Antibody substitutions against a cupin domain

A histidine on a short helix, able both to hydrogen-bond and to pack against nonpolar groups, marks the antibody's site on the target, a Cupin type-2 domain-containing protein. Nonpolar and charged residues from nearby helices, strands and loops complete the surface. All structures and binding effects here are model predictions, and experiments might show something different.

Target sequence: MSYAKTNLRAVEDQAVKHGLSDHQEARFARTELGAAATGLAYLRVKPGMREAFAHRHGEAEEVVVVLSGGGRVKLDDELVDLTALDAVRVSPGVTRAFEAGDDGLEVLVFGPHVEGDAEIVQDFWDSY

Starting antibody Fv: VH: QVQLQQWGAGLLKPSETLSLTCAVYGGSLGDHYWSWIRQPPGKGLEWIGEISESGSTNYNPSLKSRVTMSVDTSKNQFSLKVSSVTAADTAVYFCARTEDFIPAMGVWGKGTTVTVSS VL: QSVLTQPPSASGTPGQRVSISCSGSSSNIGAEPVWWYQQLPGTAPKLLIFVNNYRPSGVPDRFSGSKSGTSASLAISGLRSEDEADYYCAARDRILRAIVFGTGTKVTVL

In silico complex, binder last:
């Protein structure tokens, strides 16, 4: 097919499947869209909550765009404040996790699709 | 809801090639790894290997010389072959999906019993 | 091949707490998330715990996981007769470049 369209609300919420709905929604649209080269994730972090898992990529550069709300992202040892329409480029190897403010935080995350590229990092918030 | 259906020959003679197929329903092959796992009678689980939609493979080093996996994207299927079987290959064989969000096998087929005669 | 060691059995009476250890190494449990499977007789394994201590939807909160160093533990509180099953830990191993399972623990409800 020359194109595909979906609404991100129709994409399976992985947080429900994995018992993480108190924290967030997480919806990964690449396979729903049939995209070969591009990864796309929708993430909603609920008011006052932190994303359940920190992670990093070995090869992929990712871009984050804030759709609504606000909060901050922890990038390795640094905290960066976020507001709507902020865009953040995250280099490979940088560990990241989001924290929502009082209004919650919705973001899109996209970049090149690289198989097996993600690594979950535990205890990322322990110094904060 | 993603479901896995698996099939293949259940009775083999020594030296034959084991061949199993797993079909994926309710989802696509992308953004996941697709694994085969086996369990000899009365024993534990052994991971055989995994394959991606692009055909990239990673095999258990103990079995690597005899294992081949393949994917058929047009049929939404992936397959396992184990060459030169012996009685030690007698087991229940499972296919499974490794989750794209977490590194765990959350969706499993029902298993196929494979017996290699002595 | 198994590189994660579990006790072969554990038992308890209904309502008791049972714990299952899983011993690994720096290349697997020490570096990678741990997950746990429950296998009822004659069935495929079912994911019980992922990323050390999280439960998928539908898994009761009486199941809990933990990890310290190169070891992990699964605890079952309020033991019930339906918990009689085999339990396996698992993790990726960075040196073997493989998924490794524990040796398995049969839980018996007395």
């Amino acid at each position: 097919m020359s194109y595909a369209k979906t609404n991100l609300r129709a994409v399976e919420d992985q947080a429900v499947k994995h018992g993480l709905s108190d924290h967030q929604e997480a919806r990964f649209a690449r396979t729903e869209l049939g995209a070969a080269a591009t990864g796309l994730a929708y993430l909603r972090v609920k008011p006052g909550m932190r994303e359940a898992f920190a992670h990093r990529h070995g090869e992929a550069e990712e871009v984050v765009v804030v759709l609504s709300g606000g909060g901050r992202v922890k990038l390795d040892d640094e905290l960066v404040d976020l507001t709507a329409l902020d865009a953040v480029r995250v280099s490979p190897g940088v560990t990241r996790a989001f924290e929502a403010g009082d209004d919650g935080l919705e973001v899109l995350v996209f970049g090149p699709h690289v198989e097996g590229d993600a690594e979950i990092v535990q205890d990322f918030w322990d110094s904060y | 809801q993603v479901q896995l259906q698996q099939w293949g020959a259940g009775l083999l003679k020594p030296s034959e090639t084991l061949s199993l197929t797993c079909a994926v329903y309710g989802g696509s092959l992308g953004d996941h790894y697709w694994s085969w796992i086996r369990q000899p009678p009365g024993k534990g689980l052994e991971w055989i290997g995994e394959i991606s939609e692009s055909g990239s493979t990673n095999y258990n080093p103990s079995l690597k010389s005899r294992v081949t996996m393949s994917v058929d994207t047009s049929k939404n299927q992936f397959s396992l072959k184990v060459s030169s079987v012996t009685a030690a290959d007698t087991a229940v064989y499972f296919c499974a999906r490794t989750e794209d969000f977490i590194p765990a096998m959350g969706v499993w087929g029902k298993g196929t019993t494979v017996t290699v005669s002595s | 091949q198994s590189v994660l060691t579990q006790p072969p059995s554990a038992s308890g009476t209904p309502g008791q707490r049972v714990s299952i250890s899983c011993s690994g190494s720096s290349s697997n449990i020490g570096a990678e998330p741990v997950w746990w499977y429950q296998q009822l007789p004659g069935t495929a394994p079912k994911l019980l715990i992922f990323v050390n201590n999280y439960r998928p939807s539908g898994v009761p909160d009486r199941f809990s996981g933990s990890k310290s160093g190169t070891s992990a533990s699964l605890a079952i509180s309020g033991l019930r007769s339906e918990d009689e099953a085999d339990y396996y830990c698992a993790a990726r191993d960075r040196i073997l470049r493989a998924i490794v399972f524990g040796t398995g623990t049969k839980v018996t409800v007395l």

Heavy- and light-chain residues carry the prefixes H: and L:, and unprefixed residues belong to the target. Numbering is sequential along each chain. Each design is made from and compared with the incumbent, the best design so far.

1. In CDR-L2, L:V51 rests against F53, I120 and Q122, and its backbone hydrogen-bonds to Q122. Which way does predicted affinity move with L:V51I? It stays about level, and valine is kept. Isoleucine still meets F53 and I120 but loses Q122, which bonds to L:K67 instead. Nearby packing is both gained and lost, so the extra carbon seems only to redistribute contacts.

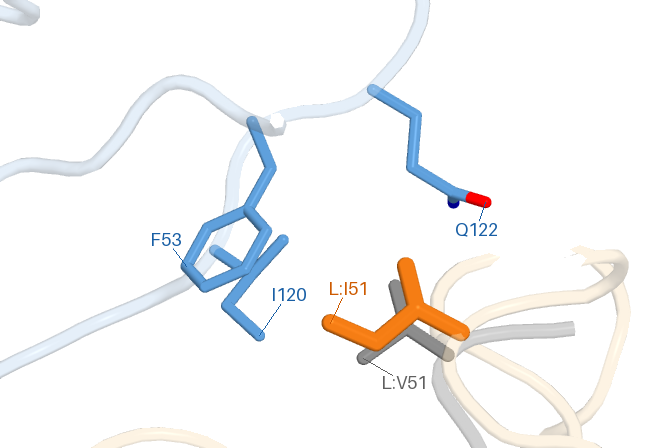
L:V51I beside F53, I120 and Q122, with the old side chain gray, the new one orange and target residues blue. Here and below, any dashes link polar atoms that lie close in one sampled model; a bond that most other predictions lack is treated as absent in the text.

2. H:S52 and H:S54 in CDR-H2 hydrogen-bond to E115, while L:R94 in CDR-L3 forms a salt bridge with E119. Do H:S52R, H:S54K and L:R94N together compromise predicted binding? Yes, severely, and the incumbent stays. The antibody cannot be placed reliably on the target. Long cations may not fit where serines did, despite the acid nearby, and asparagine has no charge to offer E119.

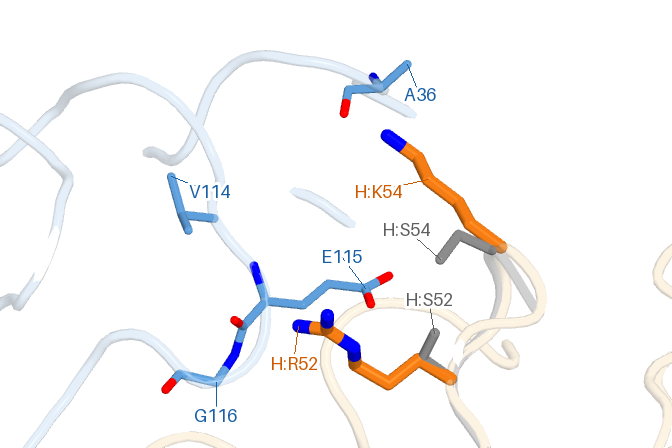
H:S52R and H:S54K, laid onto the earlier design's pose, near A36, V114, E115 and G116.

3. In CDR-H1, H:D31 forms a salt bridge with R30 and hydrogen-bonds to H113 and the backbone of T31, while H:Y33 lies against G116. How would you characterise the outcome of H:D31G with H:Y33D? Predicted binding is impaired, and neither is kept. No dependable bound structure emerges. Glycine cannot pair with R30, and the new aspartate may be repelled by E115, so either could be responsible.

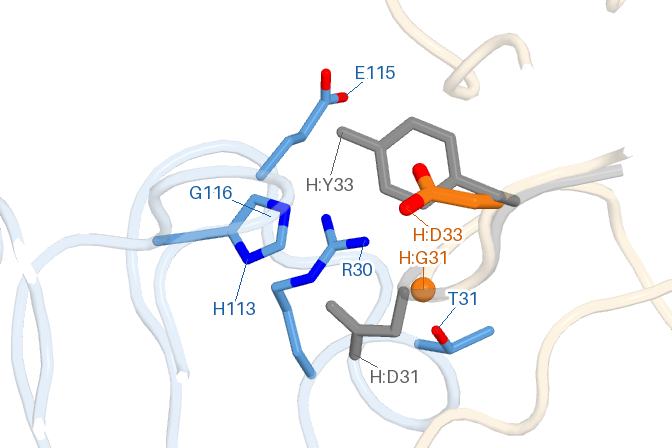
H:D31G and H:Y33D with R30, T31, H113, E115 and G116.

4. H:G30 in CDR-H1 only grazes R30 and T31. In which direction does H:G30S move the computed affinity? It hardly moves, so glycine stays. Serine is just as marginal a contact, although some packing shifts elsewhere. This position probably lies too near the rim for a small polar side chain to matter.

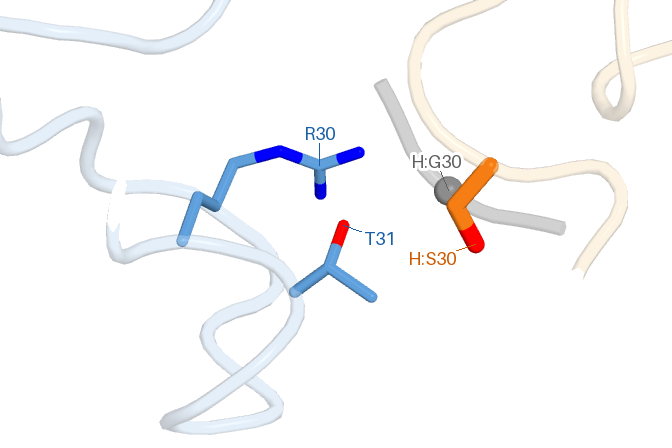
H:G30S next to R30 and T31.

5. In CDR-H3, H:D100 has no lasting contact with the target, while H:F101 sits among Q14, H18, L20, A26 and F28. Does H:D100Q with H:F101L compromise predicted binding? No, it is a large improvement and gives the new incumbent. Glutamine hydrogen-bonds to Q14 and lies against F28, and leucine keeps all the ring's partners. Elsewhere, L:S57 meets K17 and L:K67 bonds to Q122. A neutral amide may suit this partly nonpolar surface better than an acid, and leucine may fit more easily, but their contributions cannot be separated.

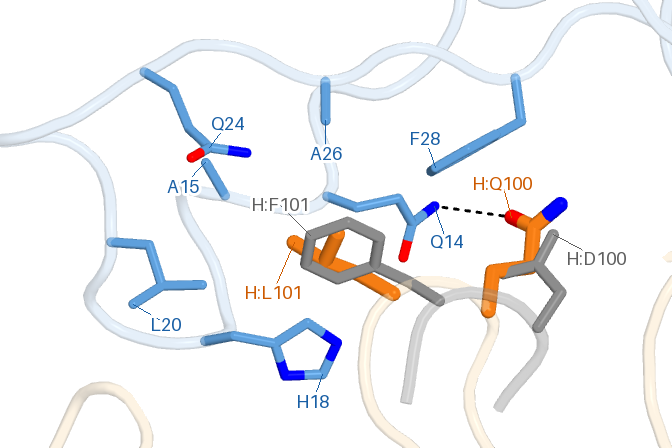
H:D100Q and H:F101L among Q14, H18, L20, A26 and F28.

6. H:E53 brushes R30 and E115, H:S54 hydrogen-bonds to E115 through backbone and side chain, and L:P33 in CDR-L1 touches Q122. What is the binding outcome of H:E53Q, H:S54E and L:P33T together? Predicted binding is weaker, and the incumbent holds. H:Q53 skims T31, L:T33 meets I120, and H:S56 picks up a bond to E115. H:E54 gains a salt bridge with R30 but sits close to E115, and trading serine's hydrogen bonds for that repulsion is a plausible cost.

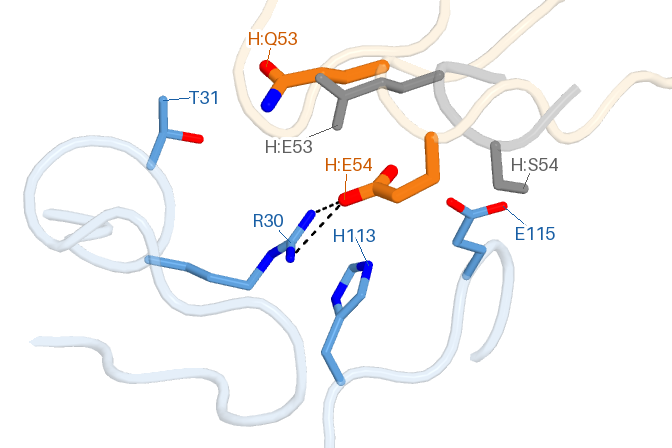
H:E53Q and H:S54E near R30, T31, H113 and E115.

7. The ring of L:Y54 in CDR-L2 lies against L20 and F53. Where does predicted affinity go with L:Y54D? Steeply downward, so tyrosine stays. The modelled complex is too uncertain to read contacts from. The likely trouble is that a short, charged side chain cannot cover these nonpolar residues and is costly to remove from water.

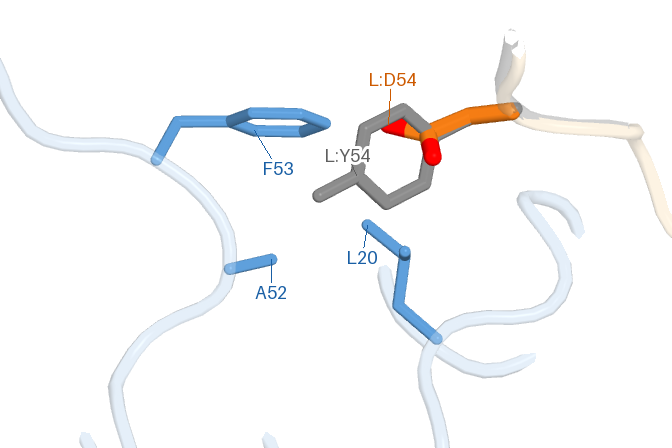
L:Y54D, overlaid on the earlier design's pose, beside L20, A52 and F53.

8. H:D31 pairs with R30 and leans on T31, while its neighbor H:H32 makes no consistent target contact. Do H:D31G and H:H32Y compromise binding relative to the incumbent? Yes, the predicted loss is large, and both are dropped. Glycine scarcely reaches R30 and T31, and tyrosine only skims E12, Q14 and K17. Other contacts rearrange, with H:Y33 leaving G116 and H:Q100 losing its bond to Q14. The missing salt bridge is a suspect, as in design 3, though the bulkier tyrosine may also disturb the loops.

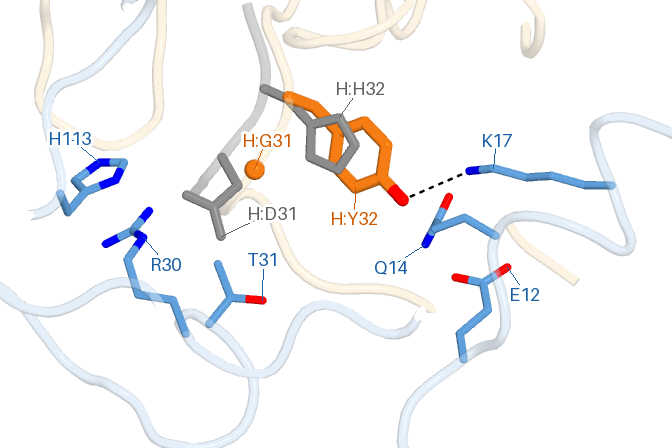
H:D31G and H:H32Y with E12, Q14, K17, R30, T31 and H113.

9. L:P33 rests against Q122. How would you describe the outcome of L:P33T alone? Predicted binding improves, and this becomes the incumbent. Threonine touches Q122 just as proline did, so the contacts do not explain the gain. The result does suggest that the heavy-chain substitutions caused the loss in design 6.

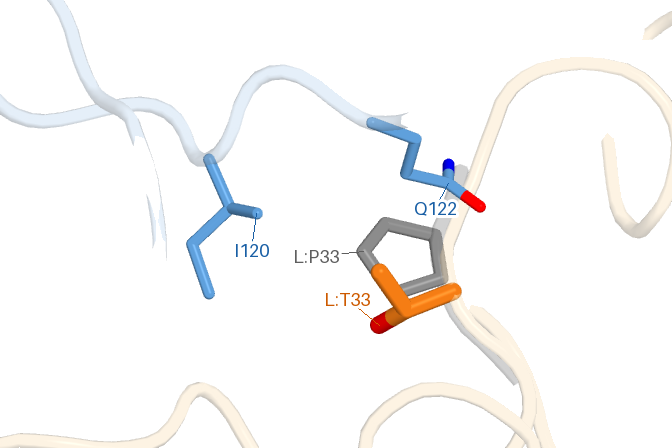
L:P33T beside I120 and Q122.

10. H:Y33 covers G116, and L:Y54 covers L20 and F53. Which way does modelled affinity move with H:Y33N and L:Y54S? Far downward, leaving the incumbent in place. Asparagine finds no stable partner and serine only brushes F53, although L:V51 gains contact with I120. Both replacements are neutral, which suggests that losing ring packing is costly even without an added charge. How the cost divides between them is unknown.

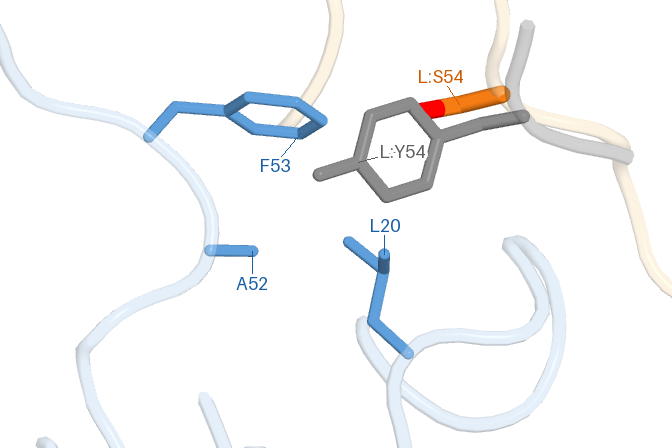
L:Y54S with L20, A52 and F53.

11. H:S28 in CDR-H1 lightly touches T31, while H:Y33 still meets G116 and L:Y54 meets L20 and F53. Do H:S28R, H:Y33R and L:Y54D compromise predicted binding? Yes, heavily, and none is carried forward. No trustworthy bound arrangement is found. L:Y54D was very damaging alone and could account for this, so little can be inferred about the arginines.

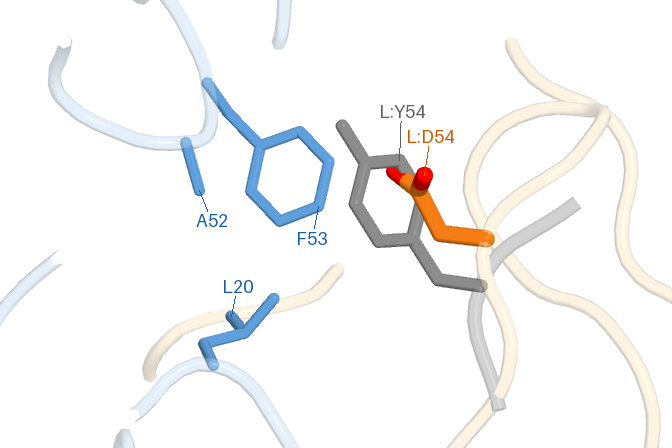
L:Y54D near L20, A52 and F53.

12. H:P103 in CDR-H3 sits against I120, on a target strand. How does binding fare with H:P103L? It is predicted to improve, and leucine joins the incumbent. The new side chain reaches A118 as well as I120, and the backbone of H:L101 gains a hydrogen bond to Q14. Wider nonpolar coverage, perhaps with a freer loop, seems to outweigh L:E32 approaching the like-charged E119 and L:F50 leaving F53.

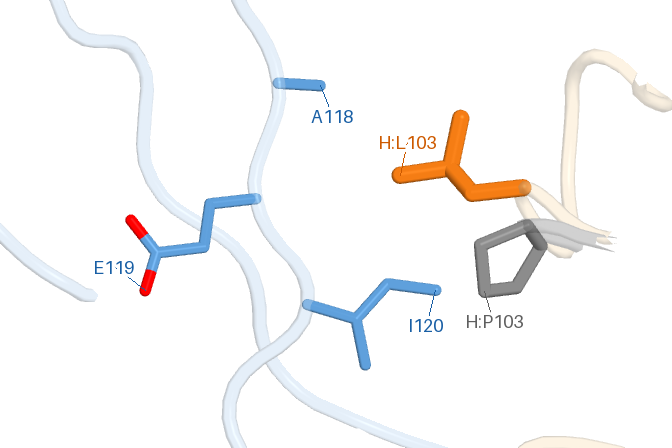
H:P103L alongside A118, E119 and I120.

13. H:Y33 lies on G116, the framework residue L:F50 contacts H18 and L20, and L:N53 in CDR-L2 has no regular target partner. In which direction do H:Y33F, L:F50H and L:N53K move predicted affinity? Upward, and all three enter the incumbent. H:F33 spans E115 and G116, while L:H50 keeps L20 and hydrogen-bonds to the backbone of H18. L:K53 remains unengaged, and the target's F53 now meets H:L101 in place of L:Y54. Keeping both rings while adjusting their polarity may be what helps, but no substitution is isolated.

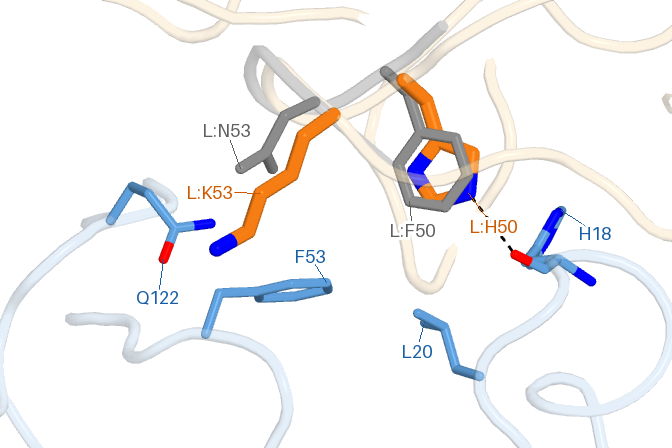
L:F50H and L:N53K with H18, L20, F53 and Q122.

14. L:K53 has no persistent target contact, and L:R55 merely grazes H18 and G19. Do L:K53T and L:R55L compromise predicted binding? No, the design roughly matches the incumbent, which is retained. The new side chains are as peripheral as the old, though L:N52 regains a hydrogen bond to Q122. These positive charges appear to contribute little.

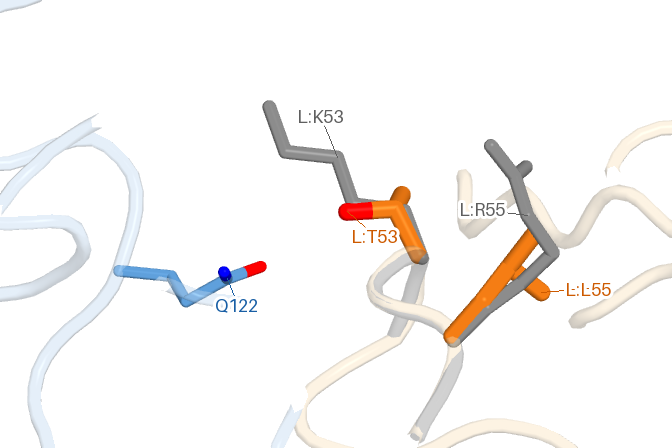
L:K53T and L:R55L, shown with Q122.

Design 13 is the best overall, with far better predicted binding than the start. It carries H:Y33F, H:D100Q, H:F101L, H:P103L, L:P33T, L:F50H and L:N53K, and its interface is modelled with confidence.

Final sequence: VH: QVQLQQWGAGLLKPSETLSLTCAVYGGSLGDHFWSWIRQPPGKGLEWIGEISESGSTNYNPSLKSRVTMSVDTSKNQFSLKVSSVTAADTAVYFCARTEQLILAMGVWGKGTTVTVSS VL: QSVLTQPPSASGTPGQRVSISCSGSSSNIGAETVWWYQQLPGTAPKLLIHVNKYRPSGVPDRFSGSKSGTSASLAISGLRSEDEADYYCAARDRILRAIVFGTGTKVTVL

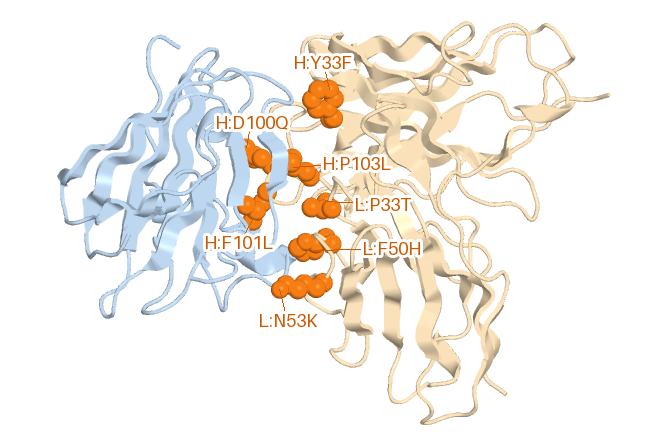
The whole final complex, with the target pale blue, the binder pale orange and side chains that differ from the start as orange spheres.

The predictions favor a CDR-H3 that presents uncharged side chains to the target's nonpolar residues. H:Q100 offers an amide to Q14 while resting on F28, H:L101 fits among Q14, H18, A26, F28 and F53, H:I102 meets H18, and H:L103 covers A118 and I120. Around this core they favor rings: H:F33 over G116, L:H50 bonding to the backbone of H18, and especially L:Y54 beside L20. Threonine is preferred to proline at L:33, for reasons that remain unclear.

The best-ranked designs also keep their polar partnerships, with H:D31 at R30, H:E99 at K17, L:R94 at E119, and the small hydroxyls of H:S52 and H:S54 at E115, although none of these is tested alone. The substitutions tried at H:30, L:51 and L:55 make little predicted difference. The clearest thing to avoid is aspartate in place of the ring at L:54. Combined substitutions also argue against small polar replacements for the rings at H:33 and L:54, glycine at H:31, and long charged side chains of either sign beside E115.